The binder covers a surface made mostly of strands on a translation elongation factor EFTu-like domain-containing protein from unclassified archaea. The site takes in target residues Q7 to A11, Q19, I21, Q47, G58 to N60 and D76, together with the loop residues F48 to K50, S56 and Q57.

The target sequence is: MGEFLIQSPFADGDEMVLQGIVQSGTVYIGTRLKLIGVEAAVISIEQFNKKISSASQGMNVGLRIKRVKDAEHLSDKIVEF

The starting binder is a nanobody of 122 residues: QVQLQESGGGLVQPGGSLTLSCAASGYTDNVPLLGWFRQAPGKENEGVAAITRRTGFPTYADSVKGRFTISRDNAKDTVYLRMNSLKPEDTAIYYCASEVRDRERNKPQYYWGQGTQVTVSS

Predicted structure:
Amino acid sequence: MGEFLIQSPFADGDEMVLQGIVQSGTVYIGTRLKLIGVEAAVISIEQFNKKISSASQGMNVGLRIKRVKDAEHLSDKIVEF
Amino acid sequence: QVQLQESGGGLVQPGGSLTLSCAASGYTDNVPLLGWFRQAPGKENEGVAAITRRTGFPTYADSVKGRFTISRDNAKDTVYLRMNSLKPEDTAIYYCASEVRDRERNKPQYYWGQGTQVTVSS
Repeated sequence: MGEFLIQSPFADGDEMVLQGIVQSGTVYIGTRLKLIGVEAAVISIEQFNKKISSASQGMNVGLRIKRVKDAEHLSDKIVEF
Repeated sequence: QVQLQESGGGLVQPGGSLTLSCAASGYTDNVPLLGWFRQAPGKENEGVAAITRRTGFPTYADSVKGRFTISRDNAKDTVYLRMNSLKPEDTAIYYCASEVRDRERNKPQYYWGQGTQVTVSS
């Protein structure tokens, strides 16, 4: 069980990147984020436009997912995984 | 606009130590990540270390883990790279970099310093 603070969502075609900070736990590729009304699987984890394999508590990363509706409501939200 | 200025490079013997500094200015609230990259002659640009500005959490390339330490001083807007147990293969131009993300831009922005040379040689 972990938590991720979303600071800024960015749209990228059919995908989007959730920029934020891991609050607890570790995120891996395939980790499912519990967004409002939907789950989203992490497609990639990014720093400086480079892919990394995981993100631990305290790391600032971009989590790439399939695009979800009303993404702007995710700003400043903590989501579980 | 974010501006980055590296310093602290130089010539050092194998096994020696150096500390690089990156003075940053022009920050807005949207500079969440700072890092060090390096480019050796004939090689691609390689990530060395990154630090989350808010939390201070570091990330390292495998090739430098245990030898290099990234840290920050938020009061001075400065990031440091302490390099110990230096090897000839650490010879490179070292660049400070900033990744800026905010919701009003449709993509991340990257800012780079001009670089500082580190040479590890007998």

Numbering is sequential along each chain and follows no antibody scheme, and residues belong to the binder unless marked as the target's. All structures and effects on binding described here are computed, and would take experiments to confirm.

In the starting model, L33, F37, A97, E99 and Y110 gather around target F48, while CDR2 lies against target I21 and Q57 to N60. Each variant is built on and compared with the working design, the best one up to that point.

Mutating R to Y at position 103, in CDR3, is predicted to impair binding. The arginine has no steady partner on the target, and the variant cannot be placed with confidence, so the contacts do not explain the loss. R103 stays.

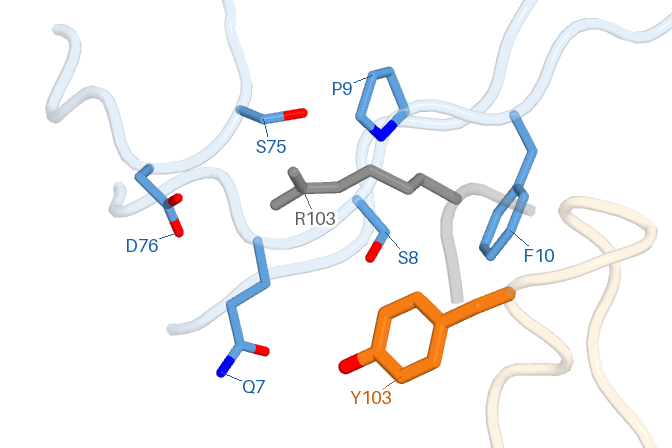
R to Y at position 103, overlaid on the earlier pose near target Q7 to F10, with the old side chain gray, the new one orange and target residues blue. These views use one predicted model apiece and draw its polar contacts as dashes; the text goes by what most predictions agree on, which may be fewer bonds.

For T to I at position 55, in CDR2, the predicted effect is negative. The threonine hydrogen-bonds to the backbone of target G58. Isoleucine is similarly branched but has no hydroxyl, so losing that bond is a plausible cause, although the variant's pose is uncertain.

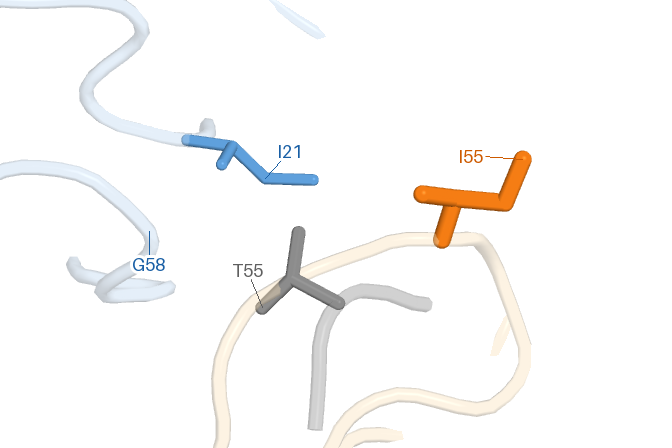
T to I at position 55, beside target I21 and G58.

Combining L to V at position 34 with R to K at position 103 is predicted to impair binding. L34, in CDR1, only grazes target F48, and R103 still lacks a steady contact. With no reliable model of this complex, neither conservative mutation can be singled out.

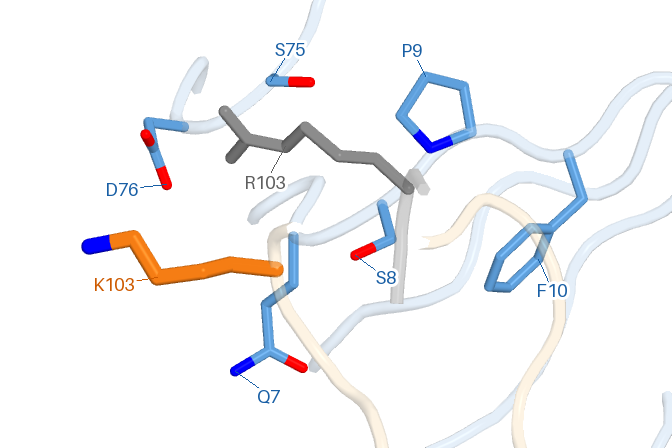
R to K at position 103, overlaid on the earlier pose near target Q7 to F10, S75 and D76.

E to Q at position 99, in CDR3, has a negative predicted effect. The glutamate lies against target F48 and hydrogen-bonds to its backbone. Glutamine has nearly the same shape, which suggests that the charged carboxylate, a stronger hydrogen-bond acceptor, matters here. The variant gives no dependable pose to check this against.

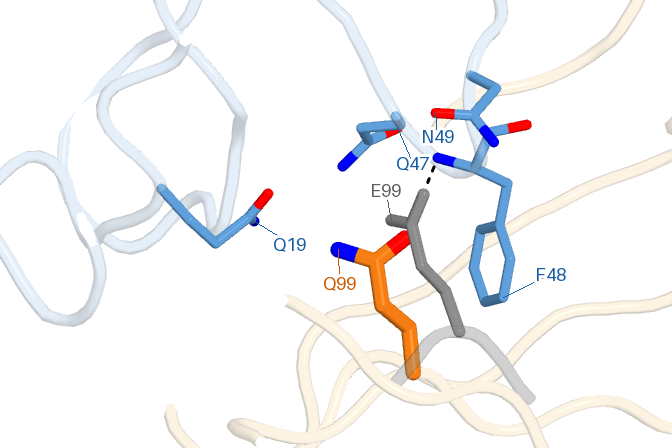
E to Q at position 99, with target Q19 and Q47 to N49.

Predicted binding is about the same after R to V at position 54, in CDR2. The arginine rests on target I21, whereas the shorter valine makes no lasting contact. That interaction therefore seems to contribute little, and the starting sequence remains the working design.

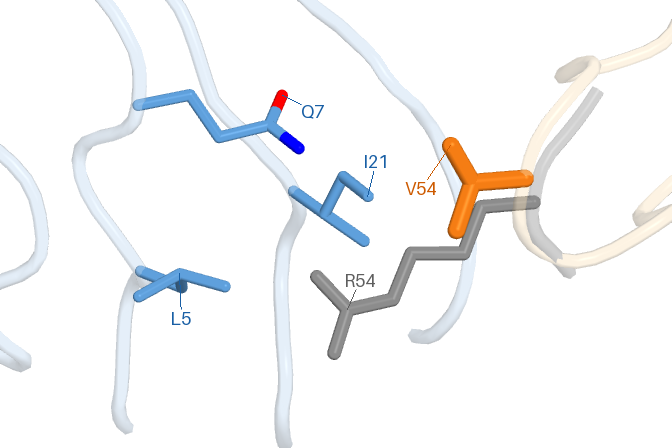
R to V at position 54, near target L5, Q7 and I21.

P to I at position 32, in CDR1, is predicted to improve binding. Proline only brushes target N60, while isoleucine sits against target Q19. Its neighbor L33 also gains contact with target N60, although Y110 loses a hydrogen bond to the backbone of target N49. The larger aliphatic side chain probably covers these strands better, and I32 joins the working design.

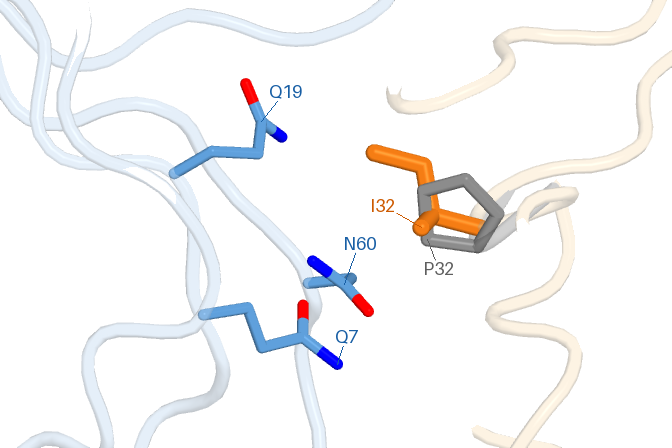
P to I at position 32, with target Q7, Q19 and N60.

With L to F at position 34 and E to M at position 99 together, the predicted effect is strongly negative. In the working design, E99 hydrogen-bonds to target Q19 and the backbone of target F48, a role methionine is poorly suited to. Phenylalanine meanwhile adds bulk where L34 scarcely reaches the target. Either could be responsible, and the variant's placement is unreliable.

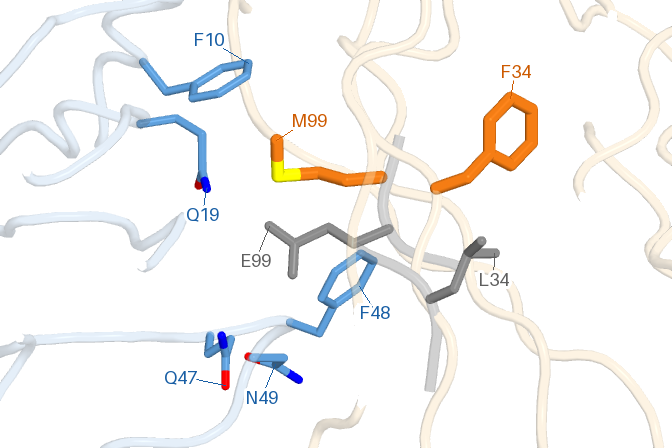
E to M at position 99 and L to F at position 34, near target F10, Q19 and Q47 to N49.

R to Y at position 54 is predicted to be about neutral. The ring takes over the arginine's contact with target I21, and I32 picks up target N60, with no clear net gain. R54 stays, at a position that appears to tolerate quite different side chains.

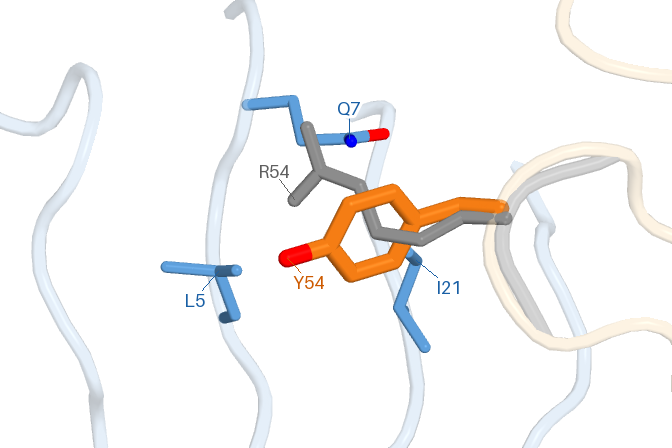
R to Y at position 54, near target L5, Q7 and I21.

Changing T to N at position 55 is predicted to impair binding severely. The threonine both fits against target G58 and bonds to its backbone. Asparagine can also form hydrogen bonds, yet yields no trustworthy pose, so the spot probably calls for threonine's particular reach and shape as well as polarity.

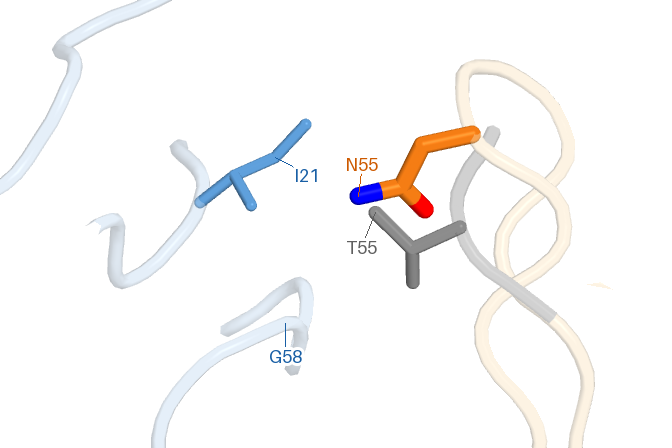
T to N at position 55, beside target I21 and G58.

For L to N at position 33, in CDR1, the predicted effect is strongly positive. Leucine lies against target Q47, F48 and N60; asparagine keeps the first two contacts and hydrogen-bonds to the backbone of the third. Satisfying that backbone group with a side chain of similar size is a likely source of the gain. Elsewhere I32 meets target N60, N106 meets target S8, and E99 trades its bond to target Q19 for contact with target Q47. N33 is carried forward.

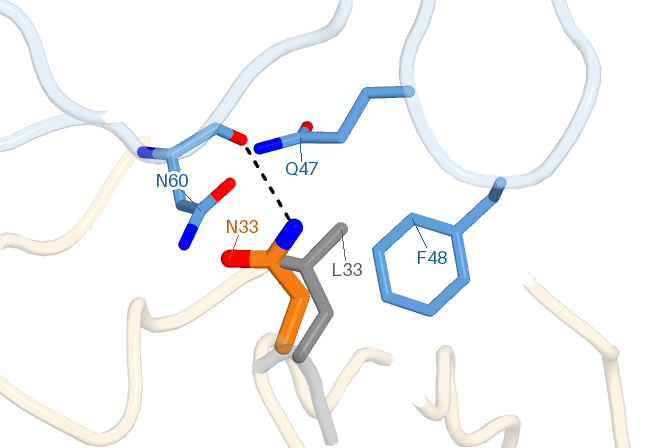
L to N at position 33, with target Q47, F48 and N60.

T to R at position 55 has a negative predicted effect. The long arginine gives up the backbone bond to target G58 and only skims target L5 and I21. T52 also loses its backbone bond to target N60, R54 leaves target I21, and N33 leaves target Q47, suggesting that bulk here unsettles the surrounding interface.

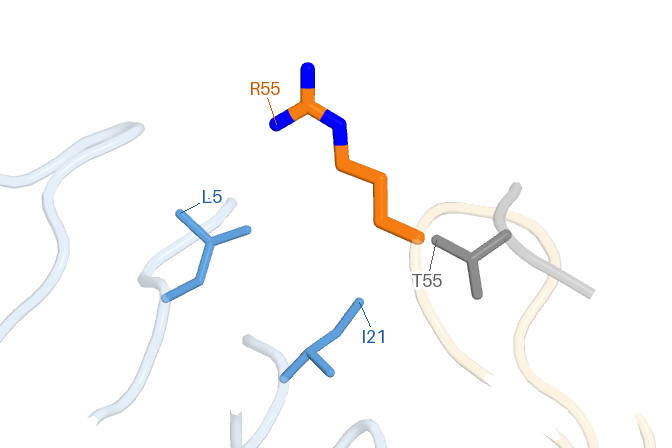
T to R at position 55 near target L5 and I21, with the old binder overlaid on the new pose.

Y to A at position 110, in CDR3, leaves predicted binding essentially unchanged. Alanine still touches target F48 and N49, and the backbones of A110 and P108 both hydrogen-bond to target N49. P108 also reaches target Q19 and W112 reaches target K50, while F57 loses target S56. These adjustments may offset the missing ring, but the working design keeps Y110.

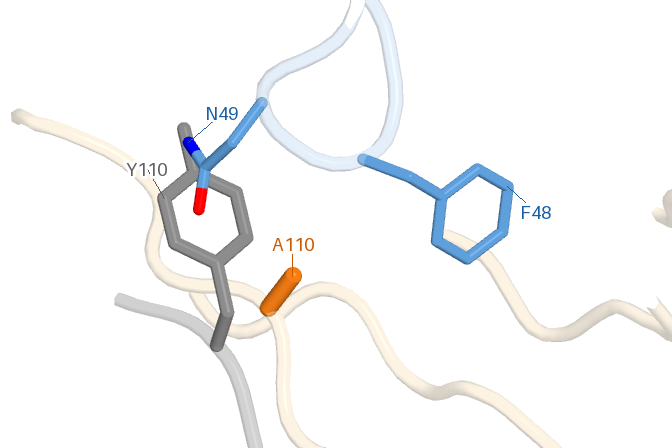
Y to A at position 110, beside target F48 and N49.

A pair of CDR3 mutations, R to A at position 101 and P to L at position 108, is predicted to improve binding. Position 101 makes only glancing contacts before and after, and leucine rests on target F10 as proline does. The larger changes lie elsewhere: R103 now hydrogen-bonds to target S8 and the backbone of target Q7, and T55 gains target I21, while N106 releases its hold on target S8 and P9, and K107 on target F10. The loop seems to settle differently, though neither mutation can be credited alone. Both are kept.

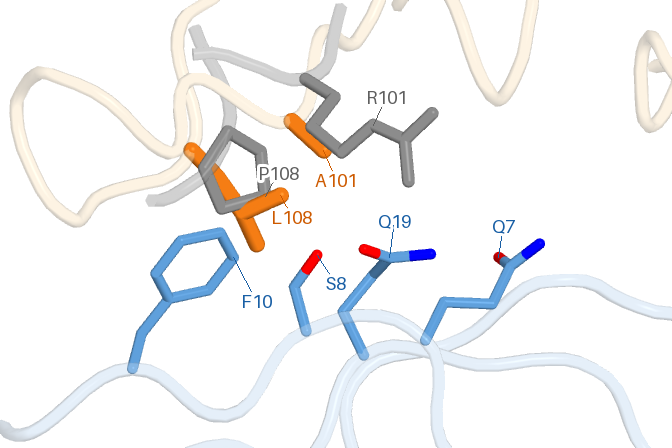
P to L at position 108 and R to A at position 101, with target Q7, S8, F10 and Q19.

Together, F to Y at position 57 and N to R at position 106 have a roughly neutral predicted effect. Either CDR2 ring covers target S56, G58 and M59, and the added hydroxyl finds no hydrogen bond to the target. Position 106 remains at the fringe, near target F10. Neither mutation is adopted.

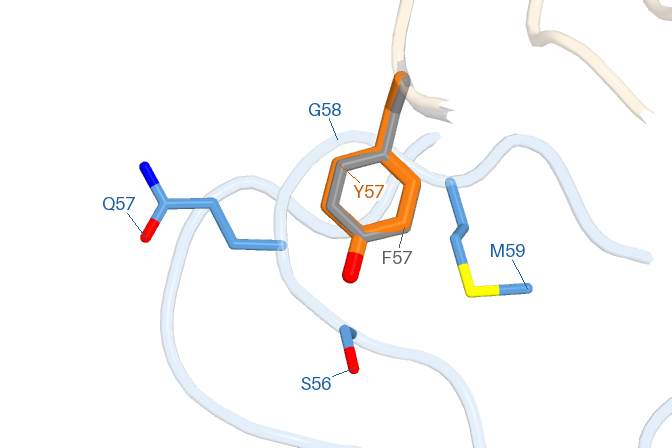
F to Y at position 57, against target S56 to M59.

G to M at position 35, paired with T to N at position 55, is predicted to impair binding greatly, and the variant has no reliable pose. G35 lies just within reach of target F48, where methionine could crowd the fit. However, the mutation at 55 is already strongly unfavorable alone in an earlier design, so the methionine's share is unknown.

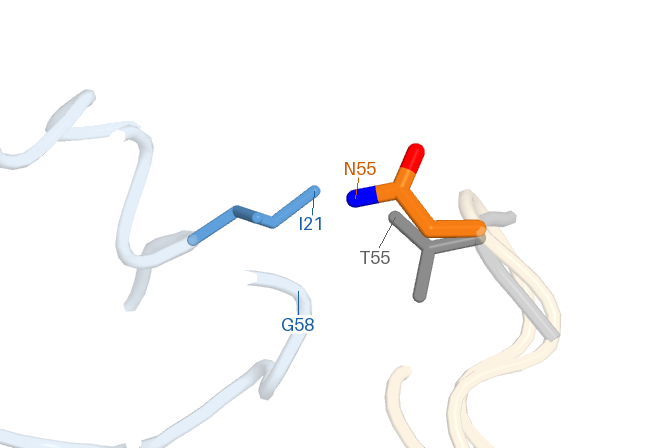
T to N at position 55, overlaid on the earlier pose beside target I21 and G58.

On the current working design, R to Y at position 103 has a negative predicted effect. Tyrosine lies against target S8 and F10, and L108 gains target Q19, but the arginine's hydrogen bonds to target Q7 and S8 disappear. The added packing apparently does not repay that loss, so R103 remains.

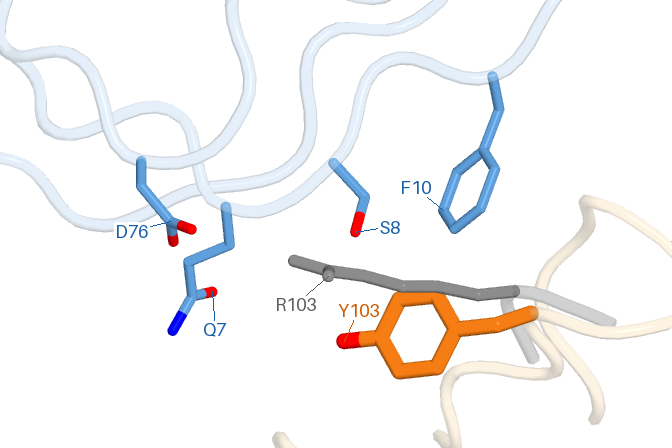
R to Y at position 103, with target Q7, S8, F10 and D76.

K to R at position 107, in CDR3, makes little difference to predicted binding. Both side chains are long and positively charged, and both only graze target F10, consistent with a peripheral role. K107 is retained.

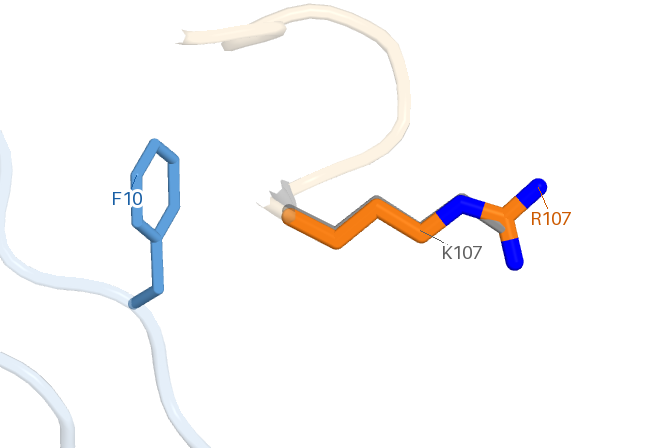
K to R at position 107, near target F10.

The best design overall carries P to I at position 32, L to N at position 33, R to A at position 101 and P to L at position 108. Its interface is modelled with confidence, and its predicted binding is far better than at the start.

Its sequence is: QVQLQESGGGLVQPGGSLTLSCAASGYTDNVINLGWFRQAPGKENEGVAAITRRTGFPTYADSVKGRFTISRDNAKDTVYLRMNSLKPEDTAIYYCASEVADRERNKLQYYWGQGTQVTVSS

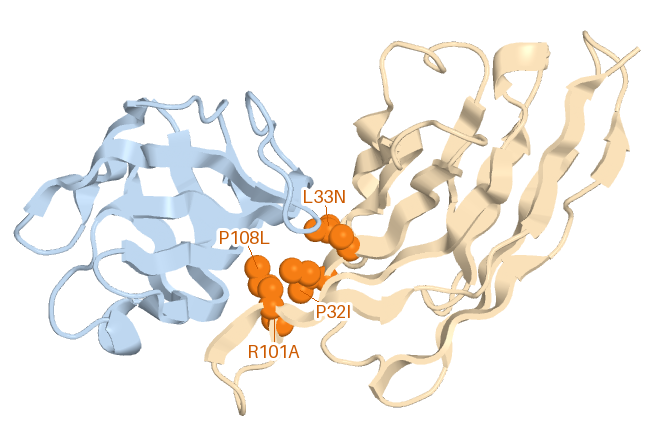
The whole final complex, with the target pale blue, the binder pale orange and side chains that differ from the start as orange spheres.

On this target, the predictions favor a binder that surrounds target F48 and offers well-placed polar groups to the target backbone. N33, F37, A97, E99 and Y110 enclose that phenylalanine. Hydrogen bonds run from N33 and T52 to the backbone of target N60, from T55 to that of target G58, from E99 to that of target F48, and from R103 to that of target Q7. Nonpolar side chains complete the cover, with I32 on target Q19 and N60, an aromatic ring at 57 over target M59, and L108, favored together with A101, on target F10.

Positions 54, 57, 106, 107 and 110 accept the replacements tried, without predicted gain. The predictions argue against replacing the small hydroxyl side chain at 55, removing the carboxylate at 99, or exchanging the arginine at 103 for a ring. Mutations at 34 and 35 call for caution, since they appear only in unfavorable pairs.